Variants of a minibinder against 2-amino-4-hydroxy-6-hydroxymethyldihydropteridine diphosphokinase

The target was 2-amino-4-hydroxy-6-hydroxymethyldihydropteridine diphosphokinase from Chloroflexota: MHEVVVLLGSNIDRERHLPAAVELLAAAAEVVAVSTVYESAAIDRPEQPNFFNAAVRLLTLLSPVELKDGPLAAIERRLGRVRGTDKYAPRPIDLDIVLYDDAILDYTPADGRARHIPEPDLRRFAHCALPVAELRPHGTHPETGEPLPQLAARLVAQLDAAARPRPRPDIDPWPGDPSARA

The 94-residue starting minibinder was the first template: MMEFFRRVERMVKEAGMNGEPVKRYLEEMRKVAKRADEVRGKDEKLRKELLDEMHRLLVDIAAYFIENLPDEELEKRLEQLLEFLRELIRELDR

Predicted structure:
Amino acid sequence: MHEVVVLLGSNIDRERHLPAAVELLAAAAEVVAVSTVYESAAIDRPEQPNFFNAAVRLLTLLSPVELKDGPLAAIERRLGRVRGTDKYAPRPIDLDIVLYDDAILDYTPADGRARHIPEPDLRRFAHCALPVAELRPHGTHPETGEPLPQLAARLVAQLDAAARPRPRPDIDPWPGDPSARA
Amino acid sequence: MMEFFRRVERMVKEAGMNGEPVKRYLEEMRKVAKRADEVRGKDEKLRKELLDEMHRLLVDIAAYFIENLPDEELEKRLEQLLEFLRELIRELDR
């Protein structure tokens, strides 16, 4: 079994798509934890709606390419299904592998675009680092050794207050969480 | 494992999803389930590898359901697949 952290992102009907993606992930893998939902502005694209991000920690036997091309792509296609032939329409949900155990590796999914684990956005953007650090509060970045909460705090500190990801505890990312029942 | 396979196969047929590629996944799952039963108590390393393959095939079926099942069927069938995945993980942990 491999422990994987997946980042979810949506700015189209995001209050519906993000929980739907989590429930589909829970059917395809053993979901261990889901982070708080974070909302952030598209700084370089002010005309676009704000993004919601959350991270999911899950267990799988699949390799990165199998996971990316199989269940993750299936969820993206299902939630982004568009009638007709517009294959360039924006997808309402993105699912990206951020961490795969403590591995450092490259892989090439069927789309031909080389990917890297750890996902480079983990060191670049607070909207990635915050939810990931929440799920791995004692974890370190596999390449740098930096504690993940420290990495997230540093990336937040580099942003103006208006650009910082804001937690949205009012949005339940996993309504069907069996562990949430009292 | 053959009883587990038969329950999965029945659920897939009830969902109307027993054409390709799922038919191929089920055929492979049957072979792996039979082999896993044959080696139980004799080669437990091979048995665990075969159960890992069962898990991967079940995830392949789940991916196909995620993409292709109608919304009104999906929640019920995903709950059934989750129960099969949990059962298989419990067997792997023995």

All structures and binding changes described here were predicted by a computational model rather than observed in experiments.

The first variant made the change R86E in binder helix 4, where the arginine only grazed target P178. Predicted binding was weaker, and the template was kept. The model could not place this variant reliably, so contacts offered no explanation.

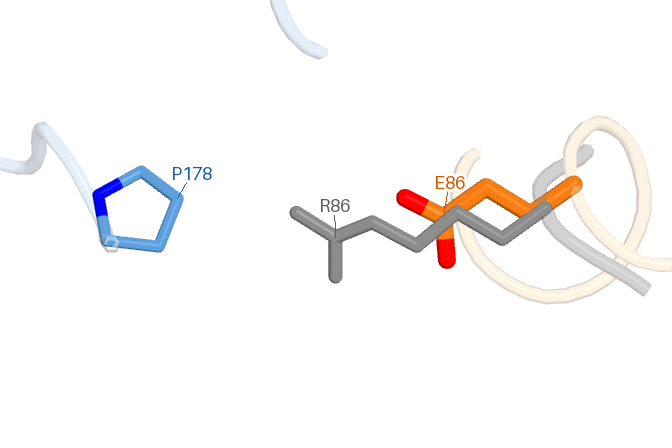
R86E beside target P178, with the old side chain gray, the new one orange and target residues blue. These views use one predicted model apiece and draw its polar contacts as dashes; some don't hold up in repeat predictions, and the text doesn't count them.

L78K replaced a helix 4 leucine that rested on target A27. Predicted affinity was far higher, and this variant became the template. The lysine formed a salt bridge with target E23 and lay against target L24, while binder A62, L81 and L85 gained contacts along target A27 to A29. Lysine probably suited the site by combining a nonpolar stem with a charged tip.

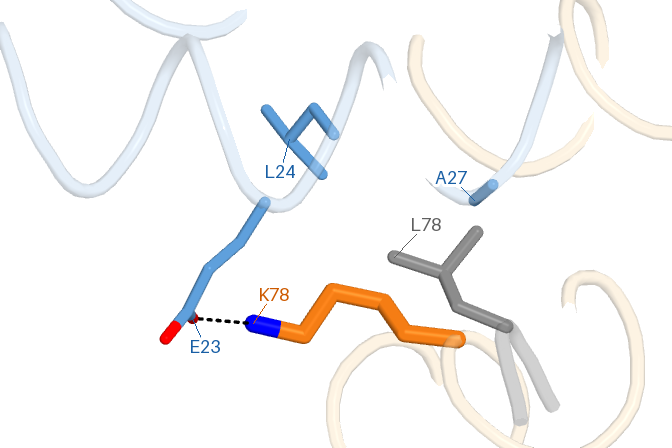
L78K with target E23, L24 and A27.

A63F and L74Y came together. Binder A63 lightly touched target G70, P71 and A74, and binder L74 lay against target L24 and R78. The variant was far inferior by the score. No reliable pose emerged; one or both aromatic rings may have been too bulky.

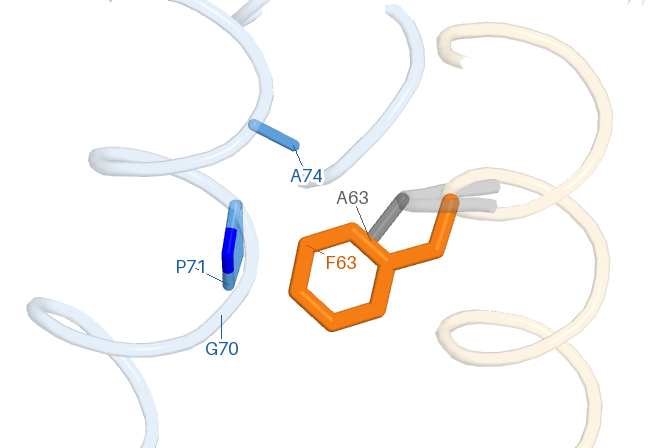
A63F with target G70, P71 and A74.

D71Q altered a helix 4 aspartate that formed a salt bridge with target R78. By the model, this variant was less likely to bind. Glutamine only brushed target E23, A27 and R78, and the binder shifted, its D52 and H55 losing contact with target L61. The charge pair had probably helped hold the pose.

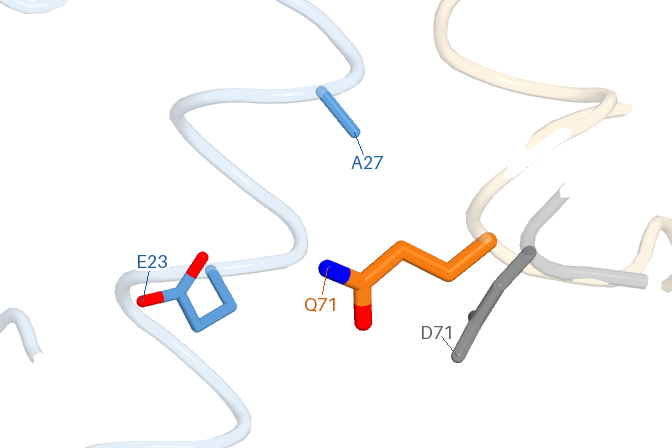
D71Q with target E23 and A27, the old binder overlaid on the new pose.

H55I and L81F changed residues that leaned on target L61 and A27, respectively. Predicted affinity was about the same, and the template stayed. Both new side chains kept those partners, and contacts gained elsewhere came with the loss of one between binder A62 and target A28.

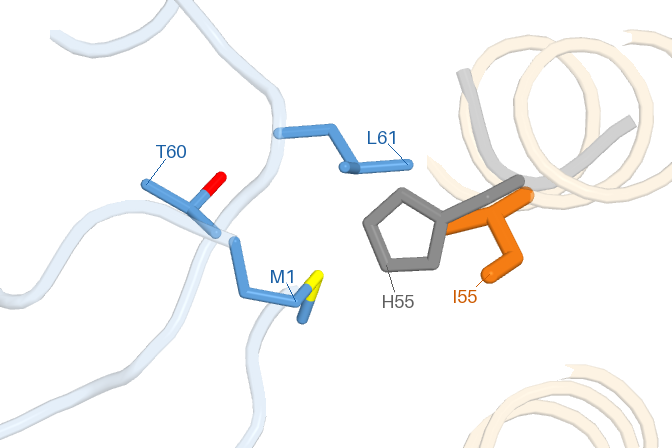
H55I with target M1, T60 and L61.

V59Q and F65A were paired in helix 3, where the valine contacted target P71 and the phenylalanine skimmed target R78. Predicted binding was stronger, and both changes entered the template. Binder Q59 hydrogen-bonded to the backbone of target A28 and lay against target L62, while binder A65 remained peripheral. The hydrogen bond was a plausible reason, though neither change was tested alone.

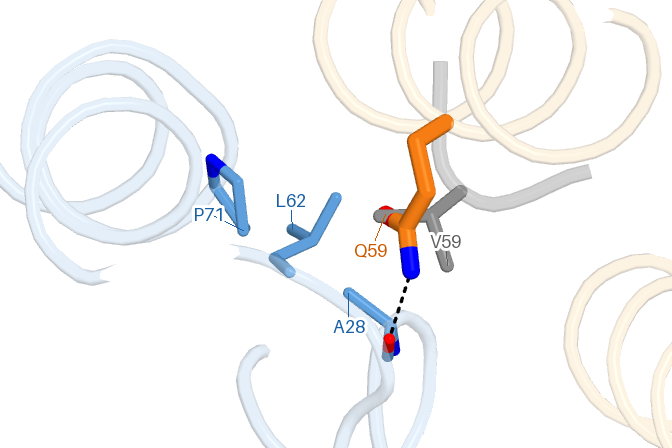
V59Q with target A28, L62 and P71.

The next variant combined H55I with L82R. The histidine touched target L61 and L62, and the leucine touched target A29. Predicted binding was essentially unchanged, so neither change was kept. Isoleucine retained target L61, while arginine reached target A26 and W174 and formed a salt bridge with target D177. Packing lost at binder A63, K78 and L85 may have offset these additions.

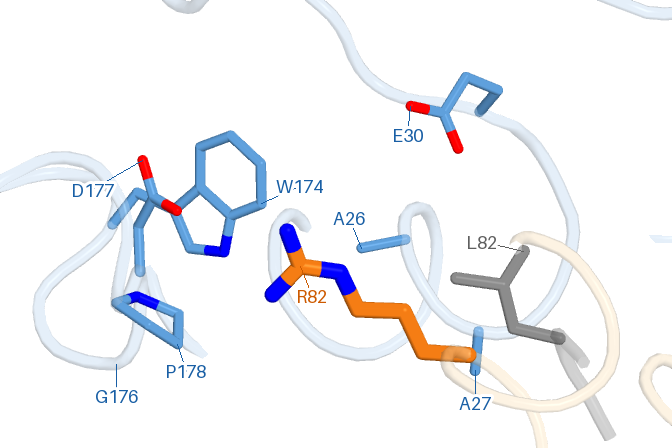
L82R with target residues including A26, W174 and D177.

R56Y and L82V replaced residues lying against target E66 and A29, respectively. This variant was inferior to the template by the score. Tyrosine contacted target L61 and L62 and hydrogen-bonded to the former's backbone, and valine met target A26 and A27. Removing a positive charge near target E66 may have hurt, but the two effects could not be separated.

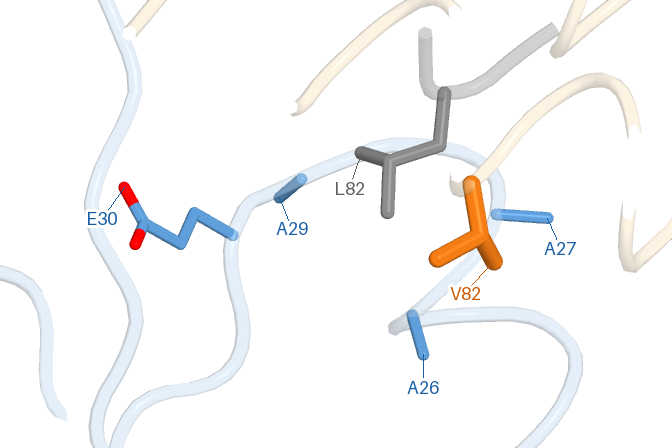
L82V with target A26, A27, A29 and E30.

H55I was then paired with D60L. The histidine sat against target L61 and L62, whereas the aspartate had no consistent partner. Predicted affinity was higher, and the pair joined the template. Binder I55 rested on target L61 and binder L60 on target L62. Binder D52 and R56 also gained contact with target L61, and binder Q59 hydrogen-bonded to target T60. Together the changes probably gave the two target leucines a better nonpolar surface to meet.

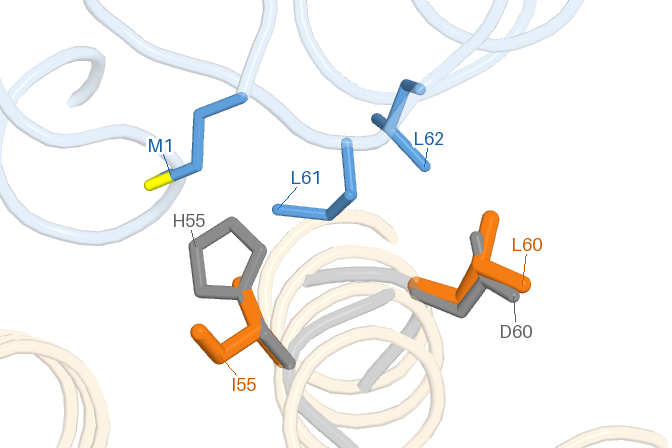
H55I and D60L with target M1, L61 and L62, the old binder overlaid on the new pose.

E67V and K78M changed two charged residues: the glutamate touched target A74 and paired with target R77, and the lysine paired with target E23. The model rated this variant far less likely to bind. Valine kept target A74 and methionine lay along target E23, L24 and A27, but both salt bridges were gone. Nonpolar contact apparently could not replace them, although each one's share of the loss was unknown.

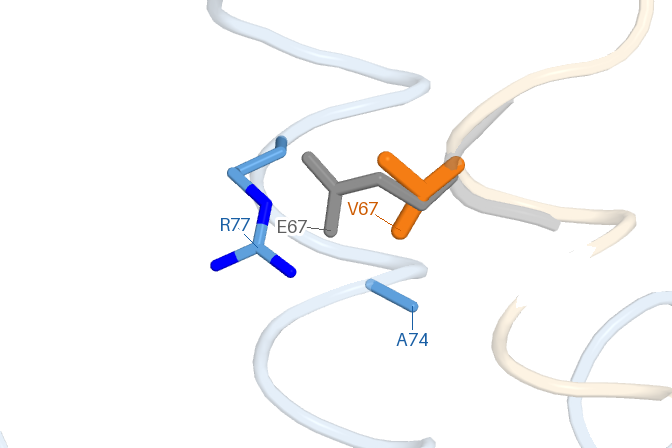
E67V with target A74 and R77.

Q59M came with L92F. The glutamine hydrogen-bonded to target T60 and the backbones of target A28 and L61, while the leucine just reached target M1. Predicted binding was far weaker. Methionine made only glancing contacts, and phenylalanine found no steady partner. Methionine's inability to replace the amide's hydrogen bonds was a likely cause, though L92F could have contributed.

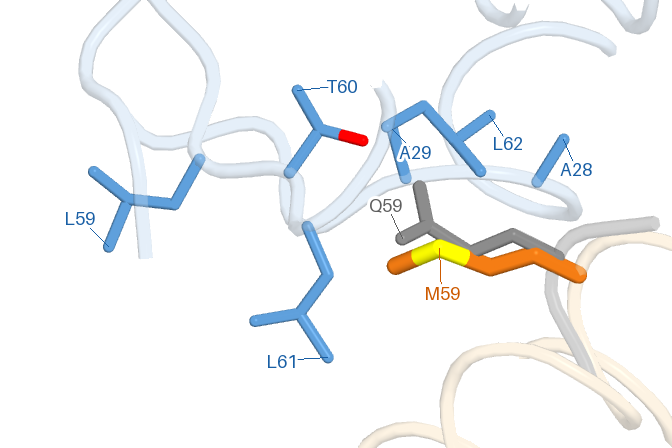
Q59M with target A28, A29 and L59 to L62.

R86K exchanged an arginine that, in this template, formed a salt bridge with target E30. The variant was about level by the score and was not adopted. Lysine lost the bridge and merely grazed target P178, suggesting that the bridge was dispensable. Given the earlier R86E result, the sign of the charge may have mattered more.

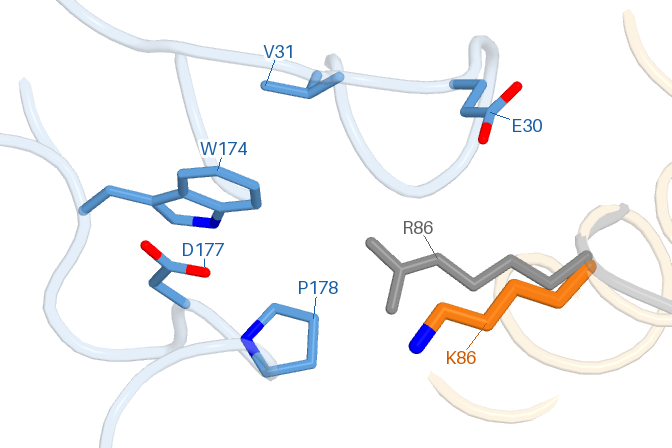
R86K with target E30, V31, W174, D177 and P178.

L81V shortened a helix 4 side chain that sat on target A27. Predicted affinity was lower. Valine scarcely reached that alanine, and binder L74, L82 and R86 lost contacts too. The site seemed to need a longer side chain, consistent with phenylalanine being tolerated in an earlier pair.

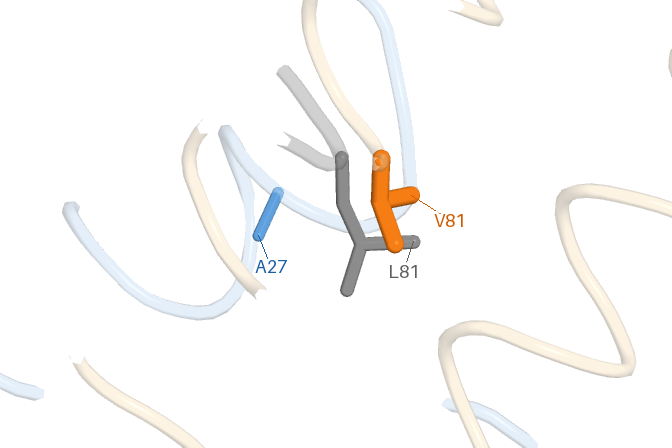
L81V with target A27.

R56V replaced an arginine that lay on target L61 and formed a salt bridge with target E66. The variant was less likely to bind, by the model. Valine preserved the leucine contact but not the bridge, and binder Q59 and L60 lost some packing. Arginine's charge and reach both probably helped here.

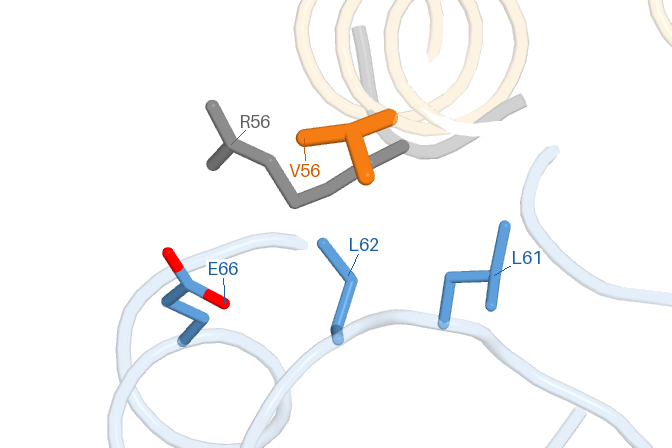
R56V with target L61, L62 and E66.

L85K put a lysine where leucine contacted target A29. Weaker binding was predicted. The lysine only brushed target A29 and E30, forming no salt bridge, and binder L74, L81 and L82 lost contacts. Unlike L78K, this change apparently gave up nonpolar packing without securing a charged partner.

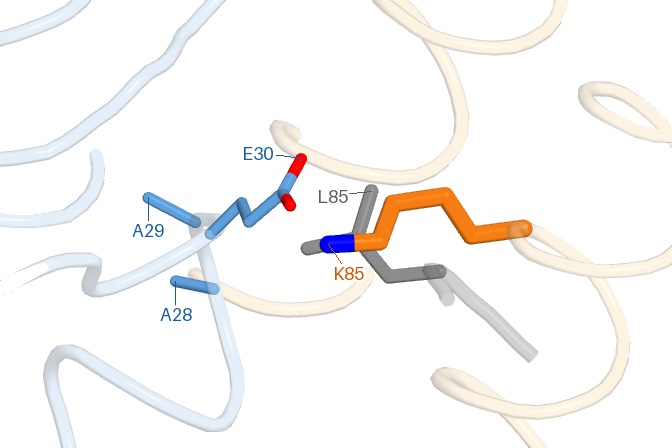
L85K with target A28, A29 and E30.

L82R was combined with D93E. The leucine now rested on target A26, and the aspartate had no lasting target contact. Predicted affinity hardly moved, and the template was retained. Arginine again touched target A26 and W174 and paired with target D177, while glutamate found no partner. Binder L81 lost target A27, which may have cancelled any gain.

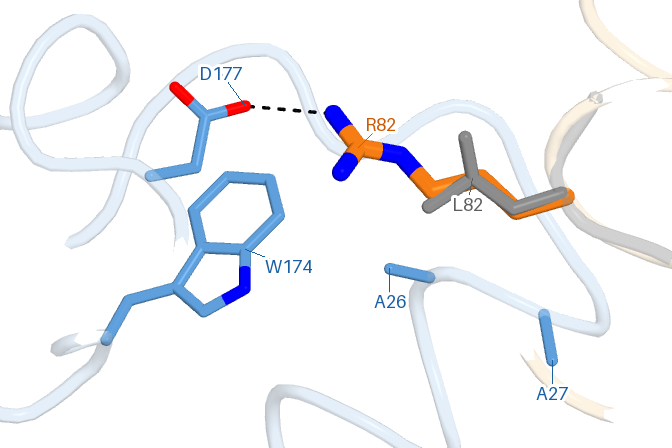
L82R with target A26, A27, W174 and D177.

R56I and L85V changed the arginine that touched target L61 and paired with target E66, and the leucine on target A29. By the score, the variant was inferior. Isoleucine contacted target L61 and L62 without the salt bridge, valine had no steady contact, and binder Q59 lost its hydrogen bonds to the target backbone. Either change could have contributed, since single changes at both positions had also lowered predicted affinity.

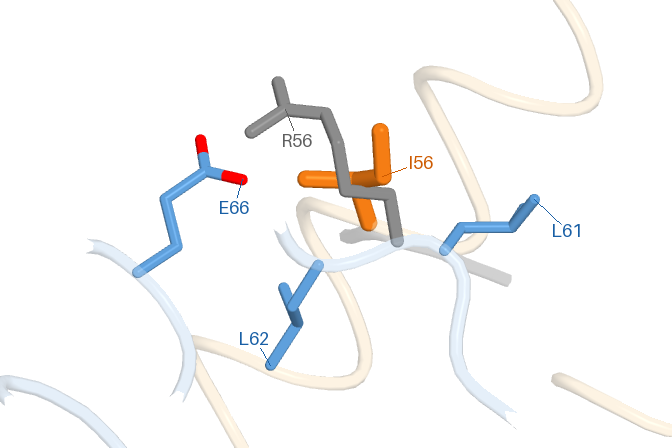
R56I with target L61, L62 and E66.

The best design carried L78K, V59Q, F65A, H55I and D60L. Its predicted binding was far stronger than that of the start, and its interface was modelled with confidence.

Its sequence was: MMEFFRRVERMVKEAGMNGEPVKRYLEEMRKVAKRADEVRGKDEKLRKELLDEMIRLLQLIAAYAIENLPDEELEKRKEQLLEFLRELIRELDR

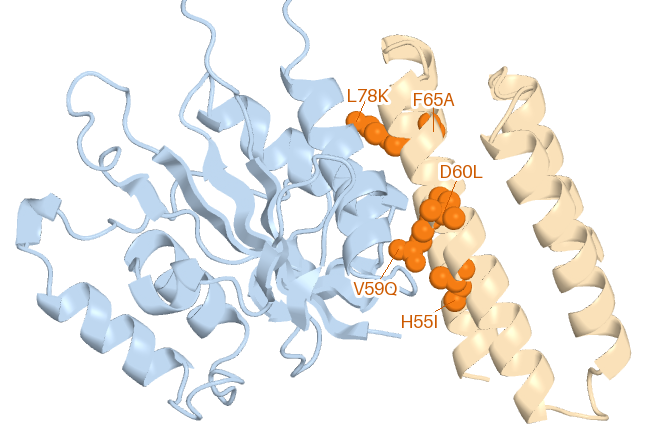
The final complex, with the target pale blue, the binder pale orange and side chains that differ from the start as orange spheres.

Overall, the predictions favored a binder whose helices 3 and 4 combined nonpolar packing with well-placed charges. Binder I55 and L60 covered target L61 and L62, binder I66 and L74 met target L24, and binder L81, L82 and L85 covered target A27, A26 and A29. Among these, binder position 59 appeared to want a glutamine able to hydrogen-bond to the target backbone. The favored charges were positive at binder 78 and 56, facing target E23 and E66, and negative at binder 71 and 67, facing target R78 and R77. Single changes supported the first three charges, whereas the evidence for binder positions 55, 59, 60 and 67 came only from pairs.

The predictions disfavored removing those charges, shortening binder L81, replacing binder L85 with lysine, placing an acid at binder 86, or putting aromatic rings at binder 63 and 74 together. Variants that added a salt bridge to target D177 brought no predicted benefit.